Point mutations in an antibody Fv directed at an ESAT-6-like protein

The target is an ESAT-6-like protein, with the sequence: MSHSADRTAVNYDTVTQAASDVRNTAKNLSEQLETLMRRVKAVAETWEGEAKVAYADIQRDSSEQMDQMTHKLARIAKLLDDSVVGYQDTDQGNAARFRMLMG

The starting Fv, numbered sequentially along each of its heavy and light chains, is: VH: QVQLVQSGAEVKKPGSSVKVSCRASGGTLDYYYVSWVRQAPGQGLEWMGGIIPVLEIIHYAQKFQGRVTITADASTSTAYMELSSLRSEDTAVYYCARGPDDDDDPSGKPLRYFDYWGQGTLVTVSS VL: AIRMTQSPSSVSASVGDRVTITCRASQSISSDLAWYQQKPGKAPKLLIYSASTLQSGVPSRFSGSGSGTDFTLTISSLQPEDFATYYCQQTAVLPRTFGPGTKVDIK

The two are predicted to dock like this:
């Protein structure tokens, strides 16, 4: 086995693990935030006045932060896919394998 | 230019299920938040849930939790919505909708509103 | 969930008229509001996002304003092709919610 093939295989394994870790973390954070907001909503239904206003602000801020995080993660996935396409002329096998791992 | 093409109209009996598809033509759904929105005859718009296919992050409106399943197939740029235990009040046009292209969204929040819409799928539930 | 209301429920106006539609949210949504146009038998079309930002390709006679709970869509000079129902949508939190719609009839 050539030294060049070994380096290529190591790069795909590292990317596979990192992509899997990012995807799992994004899903876990999304589920945890939903669960937290459901619990807070149940308590917040009894709030009035200034507390209700503060809850609305926190709810909006939390939703915005989650949307920004998920948007950024989706952009990273797109950038990785676009990078694989850029390698097609030099290594068709590596580009196809890389795309499959990210899909 | 991206177009969202949905599966055809369906007539269903109460208690059954329906699965509507939404495929991107001239683009992709994989990296974008894809929502399902329905409109009963003569009524307004109701958000049901959505998915970011590449991340497999799925949200459901509480009203539909337990009856709706939203999935996607990234390899075909197709999203699916399945609604089970159908009732007559589920008669509606069902739309898929996607956020804007990254280059076209100066707000940086493309998950929040819907720039592209499918043509709609009429689901009629009757005995 | 954030409840959205719209006023009026319908309006009948002549070509060239200025038409104003209002939308209210049950809690502050800052500027996180979108406006859609829907013609009979068609899917909704995005007009405005972030309360006041005009979507590309939308005629400049459409404008949006407001912040917090009160929002306005204005058509400065109504055209025959503006016959439609207009919906607001809060974009602040899940579930996404829409106003009940305002029907604009052209005479």
């Amino acid at each position: 086995m050539s030294h060049s093939a070994d380096r290529t295989a190591v790069n795909y394994d590292t990317v596979t693990q990192a992509a899997s870790d990012v995807r799992n973390t994004a899903k876990n954070l999304s589920e945890q935030l939903e669960t937290l907001m459901r619990r807070v909503k149940a308590v917040a239904e009894t709030w009035e006045g200034e507390a209700k206003v503060a809850y609305a602000d926190i709810q909006r801020d939390s939703s915005e932060q989650m949307d920004q995080m998920t948007h950024k993660l989706a952009r990273i996935a797109k950038l990785l896919d676009d990078s694989v396409v850029g390698y097609q002329d030099t290594d068709q096998g590596n580009a196809a394998r890389f795309r499959m791992l990210m899909g | 230019q991206v177009q969202l093409v949905q599966s055809g109209a369906e007539v269903k009996k109460p208690g059954s299920s329906v699965k509507v598809s939404c495929r991107a033509s001239g683009g992709t759904l994989d990296y974008y938040y894809v929502s399902w929105v329905r409109q009963a005859p003569g009524q307004g718009l109701e958000w049901m849930g959505g998915i970011i296919p590449v991340l497999e992050i799925i949200h459901y409106a509480q009203k539909f939790q337990g009856r709706v399943t939203i999935t996607a197939d990234a390899s075909t740029s197709t999203a699916y919505m399945e609604l089970s235990s159908l009732r007559s009040e589920d008669t509606a046009v069902y739309y898929c909708a996607r956020g804007p292209d990254d280059d076209d969204d100066p707000s940086g929040k493309p998950l929040r509103y819907f720039d592209y819409w499918g043509q709609g799928t009429l689901v009629t539930v009757s005995s | 969930a954030i409840r959205m209301t719209q006023s009026p429920s319908s309006v009948s106006a002549s070509v060239g008229d200025r038409v104003t539609i209002t939308c209210r949210a049950s809690q502050s949504i800052s500027s996180d509001l979108a406006w859609y146009q829907q013609k009979p038998g068609k899917a909704p079309k995005l007009l405005i996002y972030s309360a006041s930002t005009l979507q590309s390709g939308v005629p400049s006679r459409f404008s949006g304003s407001g912040s917090g709970t009160d929002f306005t869509l204005t058509i400065s000079s109504l055209q025959p092709e503006d016959f439609a129902t207009y919906y607001c949508q809060q974009t602040a939190v899940l579930p996404r919610t829409f106003g009940p719609g305002t029907k604009v009839d052209i005479k």

All structures and binding outcomes described here are computed predictions, not measurements.

Light V93→A, in CDR-L3, is predicted to be unfavorable for binding. In the parent, the starting Fv, the valine rests against target R60, whereas alanine keeps no consistent contact with the target. Heavy D103 gains a hydrogen bond to target H71, but this apparently does not make up for a side chain too short to reach the helix.

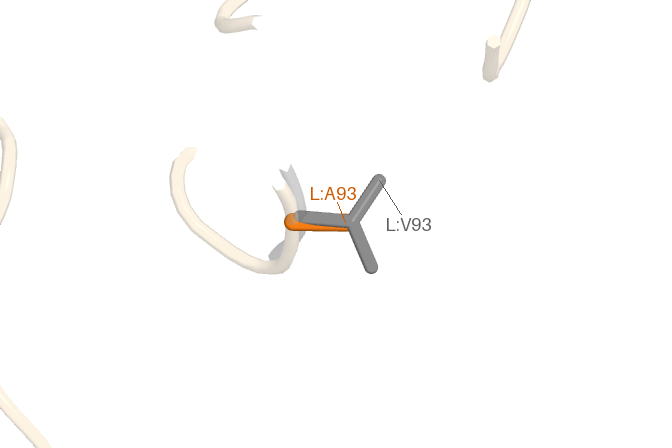
Light V93→A, with the parent overlaid on the variant's pose and no target residue near enough to draw; in the close-ups, old side chains are gray, new ones orange and target residues blue. In every panel, a dashed line is a polar contact in that particular model; a bond that most other predictions lack is treated as absent in the text.

Light Q27→K, in CDR-L1, lowers predicted binding relative to the parent. The glutamine only grazes target A56, while the lysine brings a positive charge close to target R60. Repulsion between the two is the likely cost.

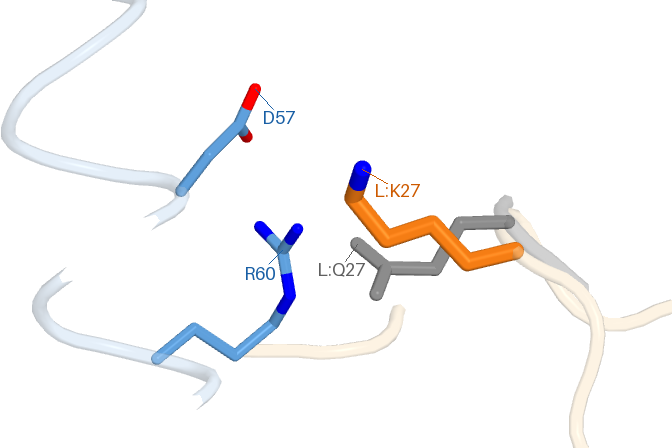
Light Q27→K near target D57 and R60, with the parent overlaid on the variant's pose.

With heavy L55→K, in CDR-H2, the binder is expected to bind far less tightly. The leucine lies on target T70, L73 and A74, a largely nonpolar patch. The variant cannot be placed on the target with confidence, so its contacts are unknown, but an ammonium group would be costly to bury on such a surface.

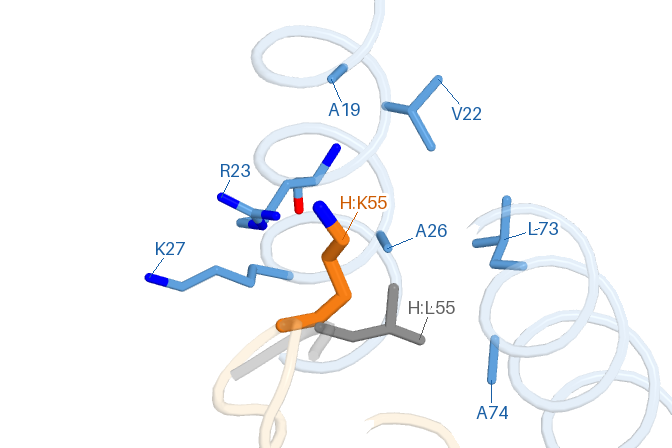
Heavy L55→K overlaid on the parent's pose, among target A19, V22, R23, A26, K27, L73 and A74.

With heavy D102→P introduced in CDR-H3, the predicted affinity falls sharply. The aspartate makes only a marginal contact with target R75, and the variant has no reliable pose. So light a contact hardly explains the size of the loss. Proline both removes a negative charge from a basic neighborhood and restricts the loop backbone, and either could be responsible.

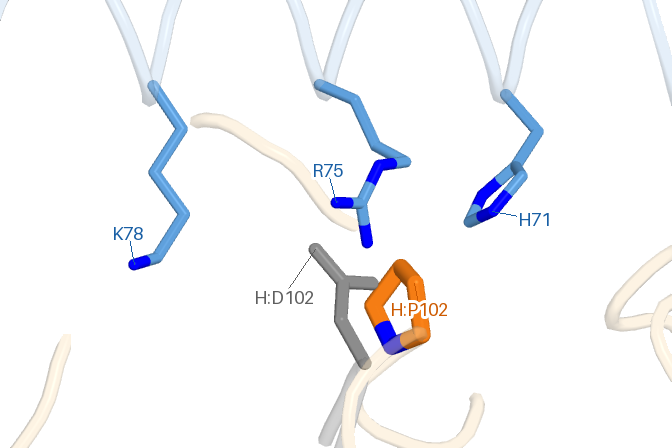
Heavy D102→P overlaid on the parent's pose, beside target H71, R75 and K78.

With heavy V54→W, in CDR-H2, the modelled binder holds the target less firmly. The valine sits against target A74 and A77, and its backbone hydrogen bonds to target R23. Tryptophan reaches target V22, R23, A77 and M102 and hydrogen bonds to the M102 backbone, but it gives up the A74 contact and the bond to R23. Heavy I57 also leaves target A26, which suggests that the large ring displaces the loop from its seat.

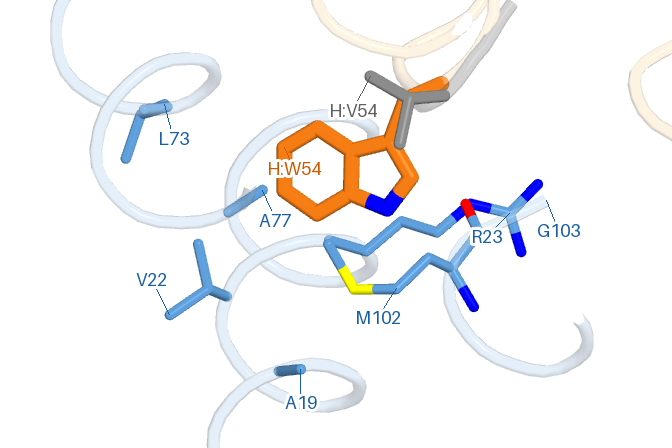
Heavy V54→W among target A19, V22, R23, L73, A77, M102 and G103.

Heavy L55→T is computed to be unfavorable for binding. Threonine keeps the contacts with target L73 and A74 and exchanges target T70 for A26, while heavy I52 comes to rest on target T70 and A74. The patch thus remains covered, but a shorter side chain bearing a hydroxyl probably fills it less well than leucine does.

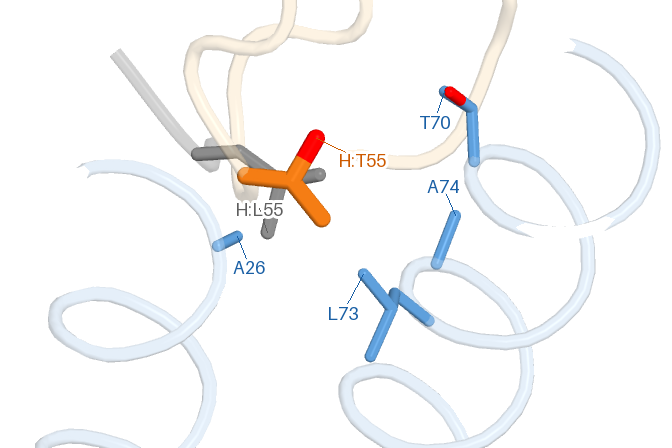
Heavy L55→T with target A26, T70, L73 and A74.

Light V93→H brings predicted binding down from that of the parent. The histidine lies against target E64 instead of R60, and heavy L55 picks up a contact with target R23. A flat, polar ring seems a poor substitute for an aliphatic group here, although the contacts alone do not settle why.

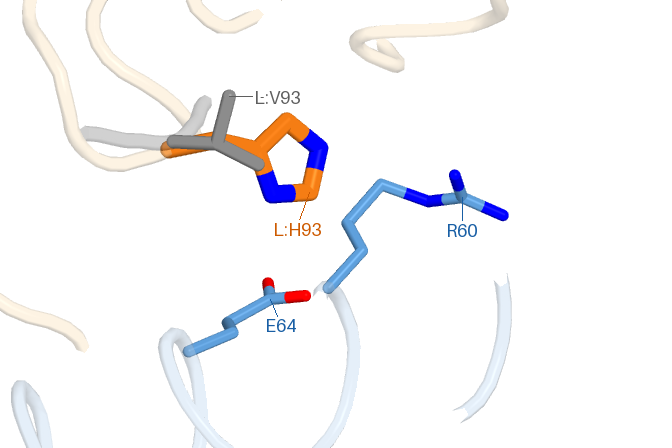
Light V93→H with target R60 and E64, the parent overlaid on the variant's pose.

With heavy L111→P, in CDR-H3, the binder is expected to bind less tightly. The leucine has no persistent contact with the target, while the proline touches target H71, so the contacts do not account for the loss. Position 111 may help to shape the loop, in which case a second proline directly after heavy P110 could be disruptive.

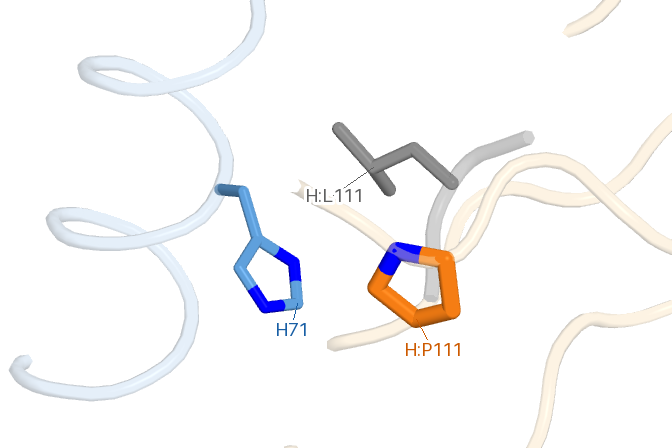
Heavy L111→P beside target H71, with the parent overlaid on the variant's pose.

When heavy L111→I is introduced instead, the computed affinity also falls. Neither residue engages the target consistently, and the only gain is a hydrogen bond from heavy D103 to target H71. The interface again offers no explanation. Isoleucine branches next to the backbone and, like proline, may limit the conformations open to the loop.

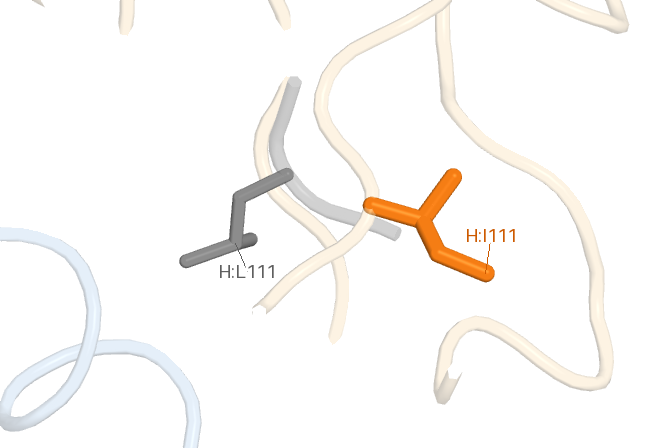
Heavy L111→I, with the parent overlaid on the variant's pose and no target residue within drawing range.

With light I29→F, in CDR-L1, the binder is predicted to hold the target about as firmly as the parent does. The isoleucine just brushes target R60, and the phenylalanine makes no lasting contact, so little appears to be at stake at the interface. The mutation is not retained.

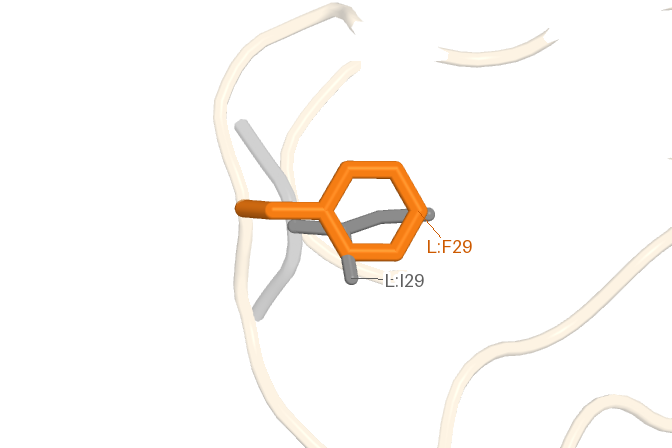
Light I29→F, with the parent overlaid on the variant's pose and no target residue close enough to show.

Heavy V54→F is predicted to be unfavorable for binding. No dependable pose emerges to compare with the valine's fit against target A74 and A77 or its backbone bond to target R23. Taken with the tryptophan variant, the result suggests that this site suits a compact side chain better than an aromatic one.

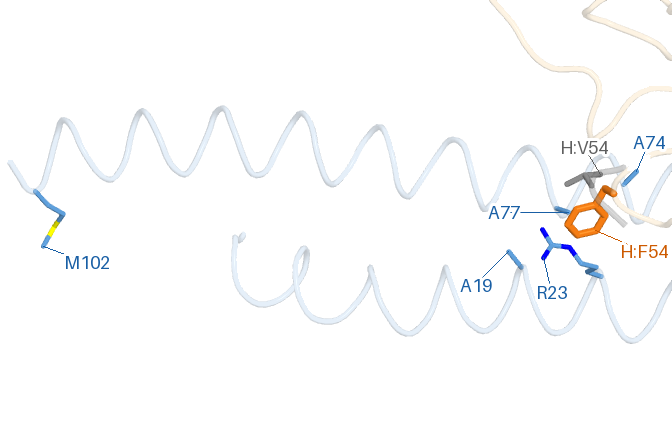
Heavy V54→F with target A19, R23, A74, A77 and M102.

Heavy L55→W takes predicted binding far below that of the parent. The position of this variant on the target is too uncertain for contacts to be assigned, but the indole is plausibly too bulky for the space over target T70, L73 and A74. Charged, smaller and larger replacements have all lost ground, implying that both the size and the nonpolar character of leucine matter.

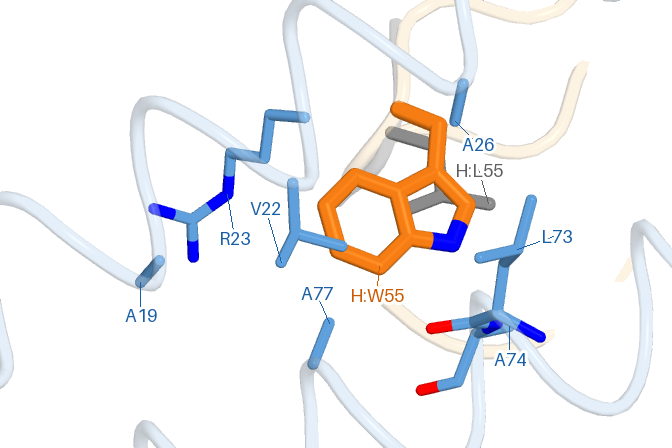
Heavy L55→W among target A19, V22, R23, A26, L73, A74 and A77.

With light V93→I, the binder is expected to bind more tightly. Where valine touches target R60, isoleucine lies against target Q59 and S63. One additional carbon probably lets the side chain settle along the helix while remaining branched and aliphatic, properties that alanine and histidine do not offer together. This variant becomes the parent.

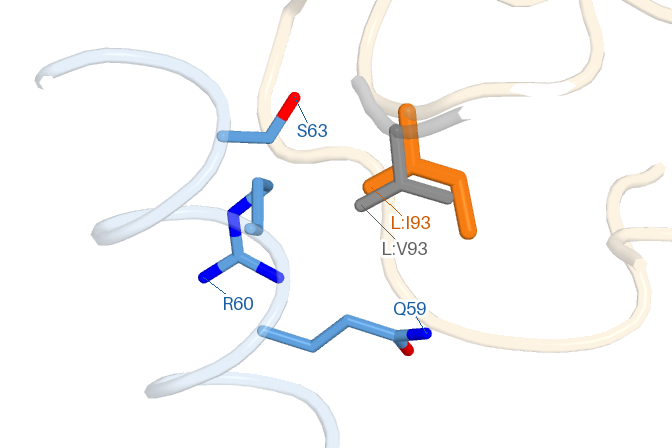
Light V93→I with target Q59, R60 and S63.

With heavy P110→F introduced into CDR-H3 of the new parent, the predicted affinity rises. Both residues contact target H71, but phenylalanine offers the imidazole a broad aromatic face. Heavy Y31 and Y32 now meet H71 as well, and heavy V54 gains target K78. Light D32 is relieved of its proximity to the like-charged target E64, although light I93 loses target S63. The benefit may come from the aromatic cluster around H71, from the accompanying adjustments, or from both. The mutation is carried forward alongside light V93→I.

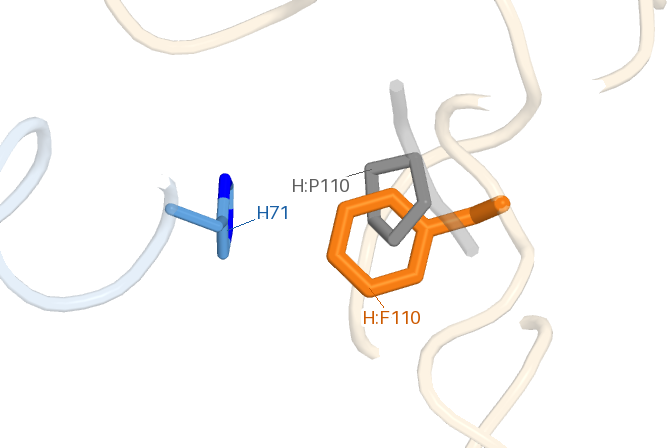
Heavy P110→F beside target H71.

With light I93→F, the modelled binder holds the target less firmly than this doubly mutated parent. Phenylalanine keeps the contact with target Q59, but other parts of the interface loosen. Heavy L55 leaves target T70, heavy I57 leaves target S30, and light Q27 loses its hydrogen bond to target Q59. The larger ring seems to shift the whole Fv, and isoleucine stays.

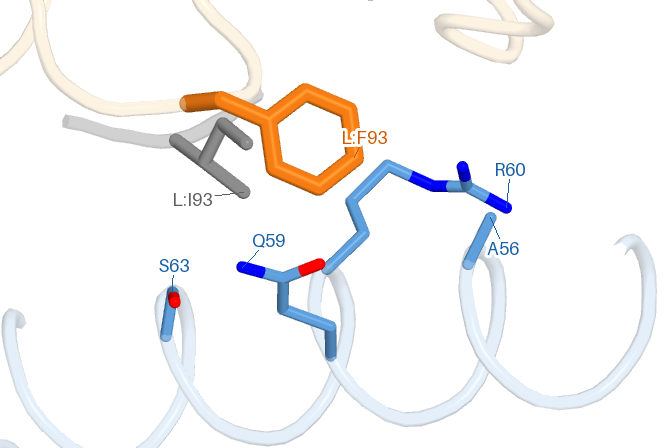
Light I93→F with target A56, Q59, R60 and S63.

Light D32→F, in CDR-L1, is predicted to be unfavorable for binding. The aspartate lies against target R60 and forms a salt bridge with it. Phenylalanine touches target R60 and E64 but cannot pair with the charge. The backbone of light A92 gains a hydrogen bond to target S63, while heavy R112 loses its own bond to that serine, heavy Y32 leaves target H71, and heavy K109 leaves target E64. The added nonpolar surface probably cannot repay the lost ion pair and these wider disturbances.

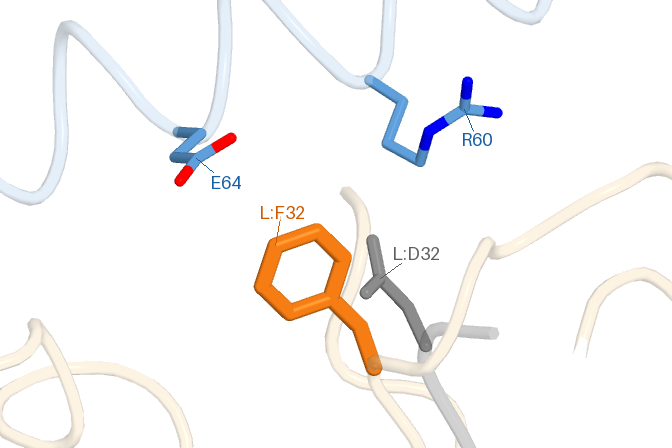
Light D32→F with target R60 and E64.

The best design overall therefore carries light V93→I / heavy P110→F. It is predicted to bind far better than the starting Fv, with an interface modelled at moderate confidence.

Its sequence is: VH: QVQLVQSGAEVKKPGSSVKVSCRASGGTLDYYYVSWVRQAPGQGLEWMGGIIPVLEIIHYAQKFQGRVTITADASTSTAYMELSSLRSEDTAVYYCARGPDDDDDPSGKFLRYFDYWGQGTLVTVSS VL: AIRMTQSPSSVSASVGDRVTITCRASQSISSDLAWYQQKPGKAPKLLIYSASTLQSGVPSRFSGSGSGTDFTLTISSLQPEDFATYYCQQTAILPRTFGPGTKVDIK

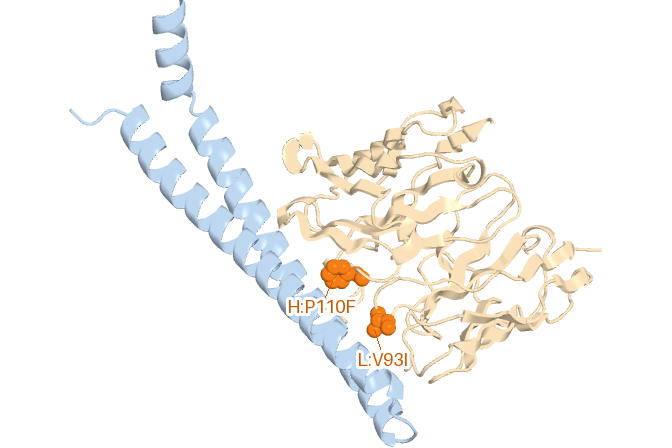
The final complex, with the target in pale blue, the binder in pale orange and the side chains that differ from the starting Fv as orange spheres.

On this helical surface, the predictions favor medium-sized aliphatic side chains in CDR-H2. Heavy V54 covers target A74, A77 and K78 and bonds through its backbone to R23, heavy L55 covers target A26, T70 and A74, and heavy I57 lies on target A26, K27 and S30. Aromatic residues are disfavored at heavy 54 and 55, as are lysine and threonine at 55. Light 93 similarly does best with isoleucine, against target Q59, rather than with a smaller side chain or a ring. The place where added aromatic surface is rewarded is target H71, which is met by heavy F110, Y31 and Y32.

Around these contacts, the modelled interface relies on complementary charges. Light D32 pairs with target R60 and heavy D102 with target R75, and the predictions favor keeping both aspartates. Heavy D30, E56 and R112 pair with target K78, K27 and D67, respectively, although no variant tests them. The predictions argue against a positive charge near target R60, against proline at heavy 102, and against replacing heavy L111, which touches target D67 in the final design, with proline or isoleucine. Overall they favor side chains matched to their site in size and charge, since a new contact often fails to offset a disturbance to those already present.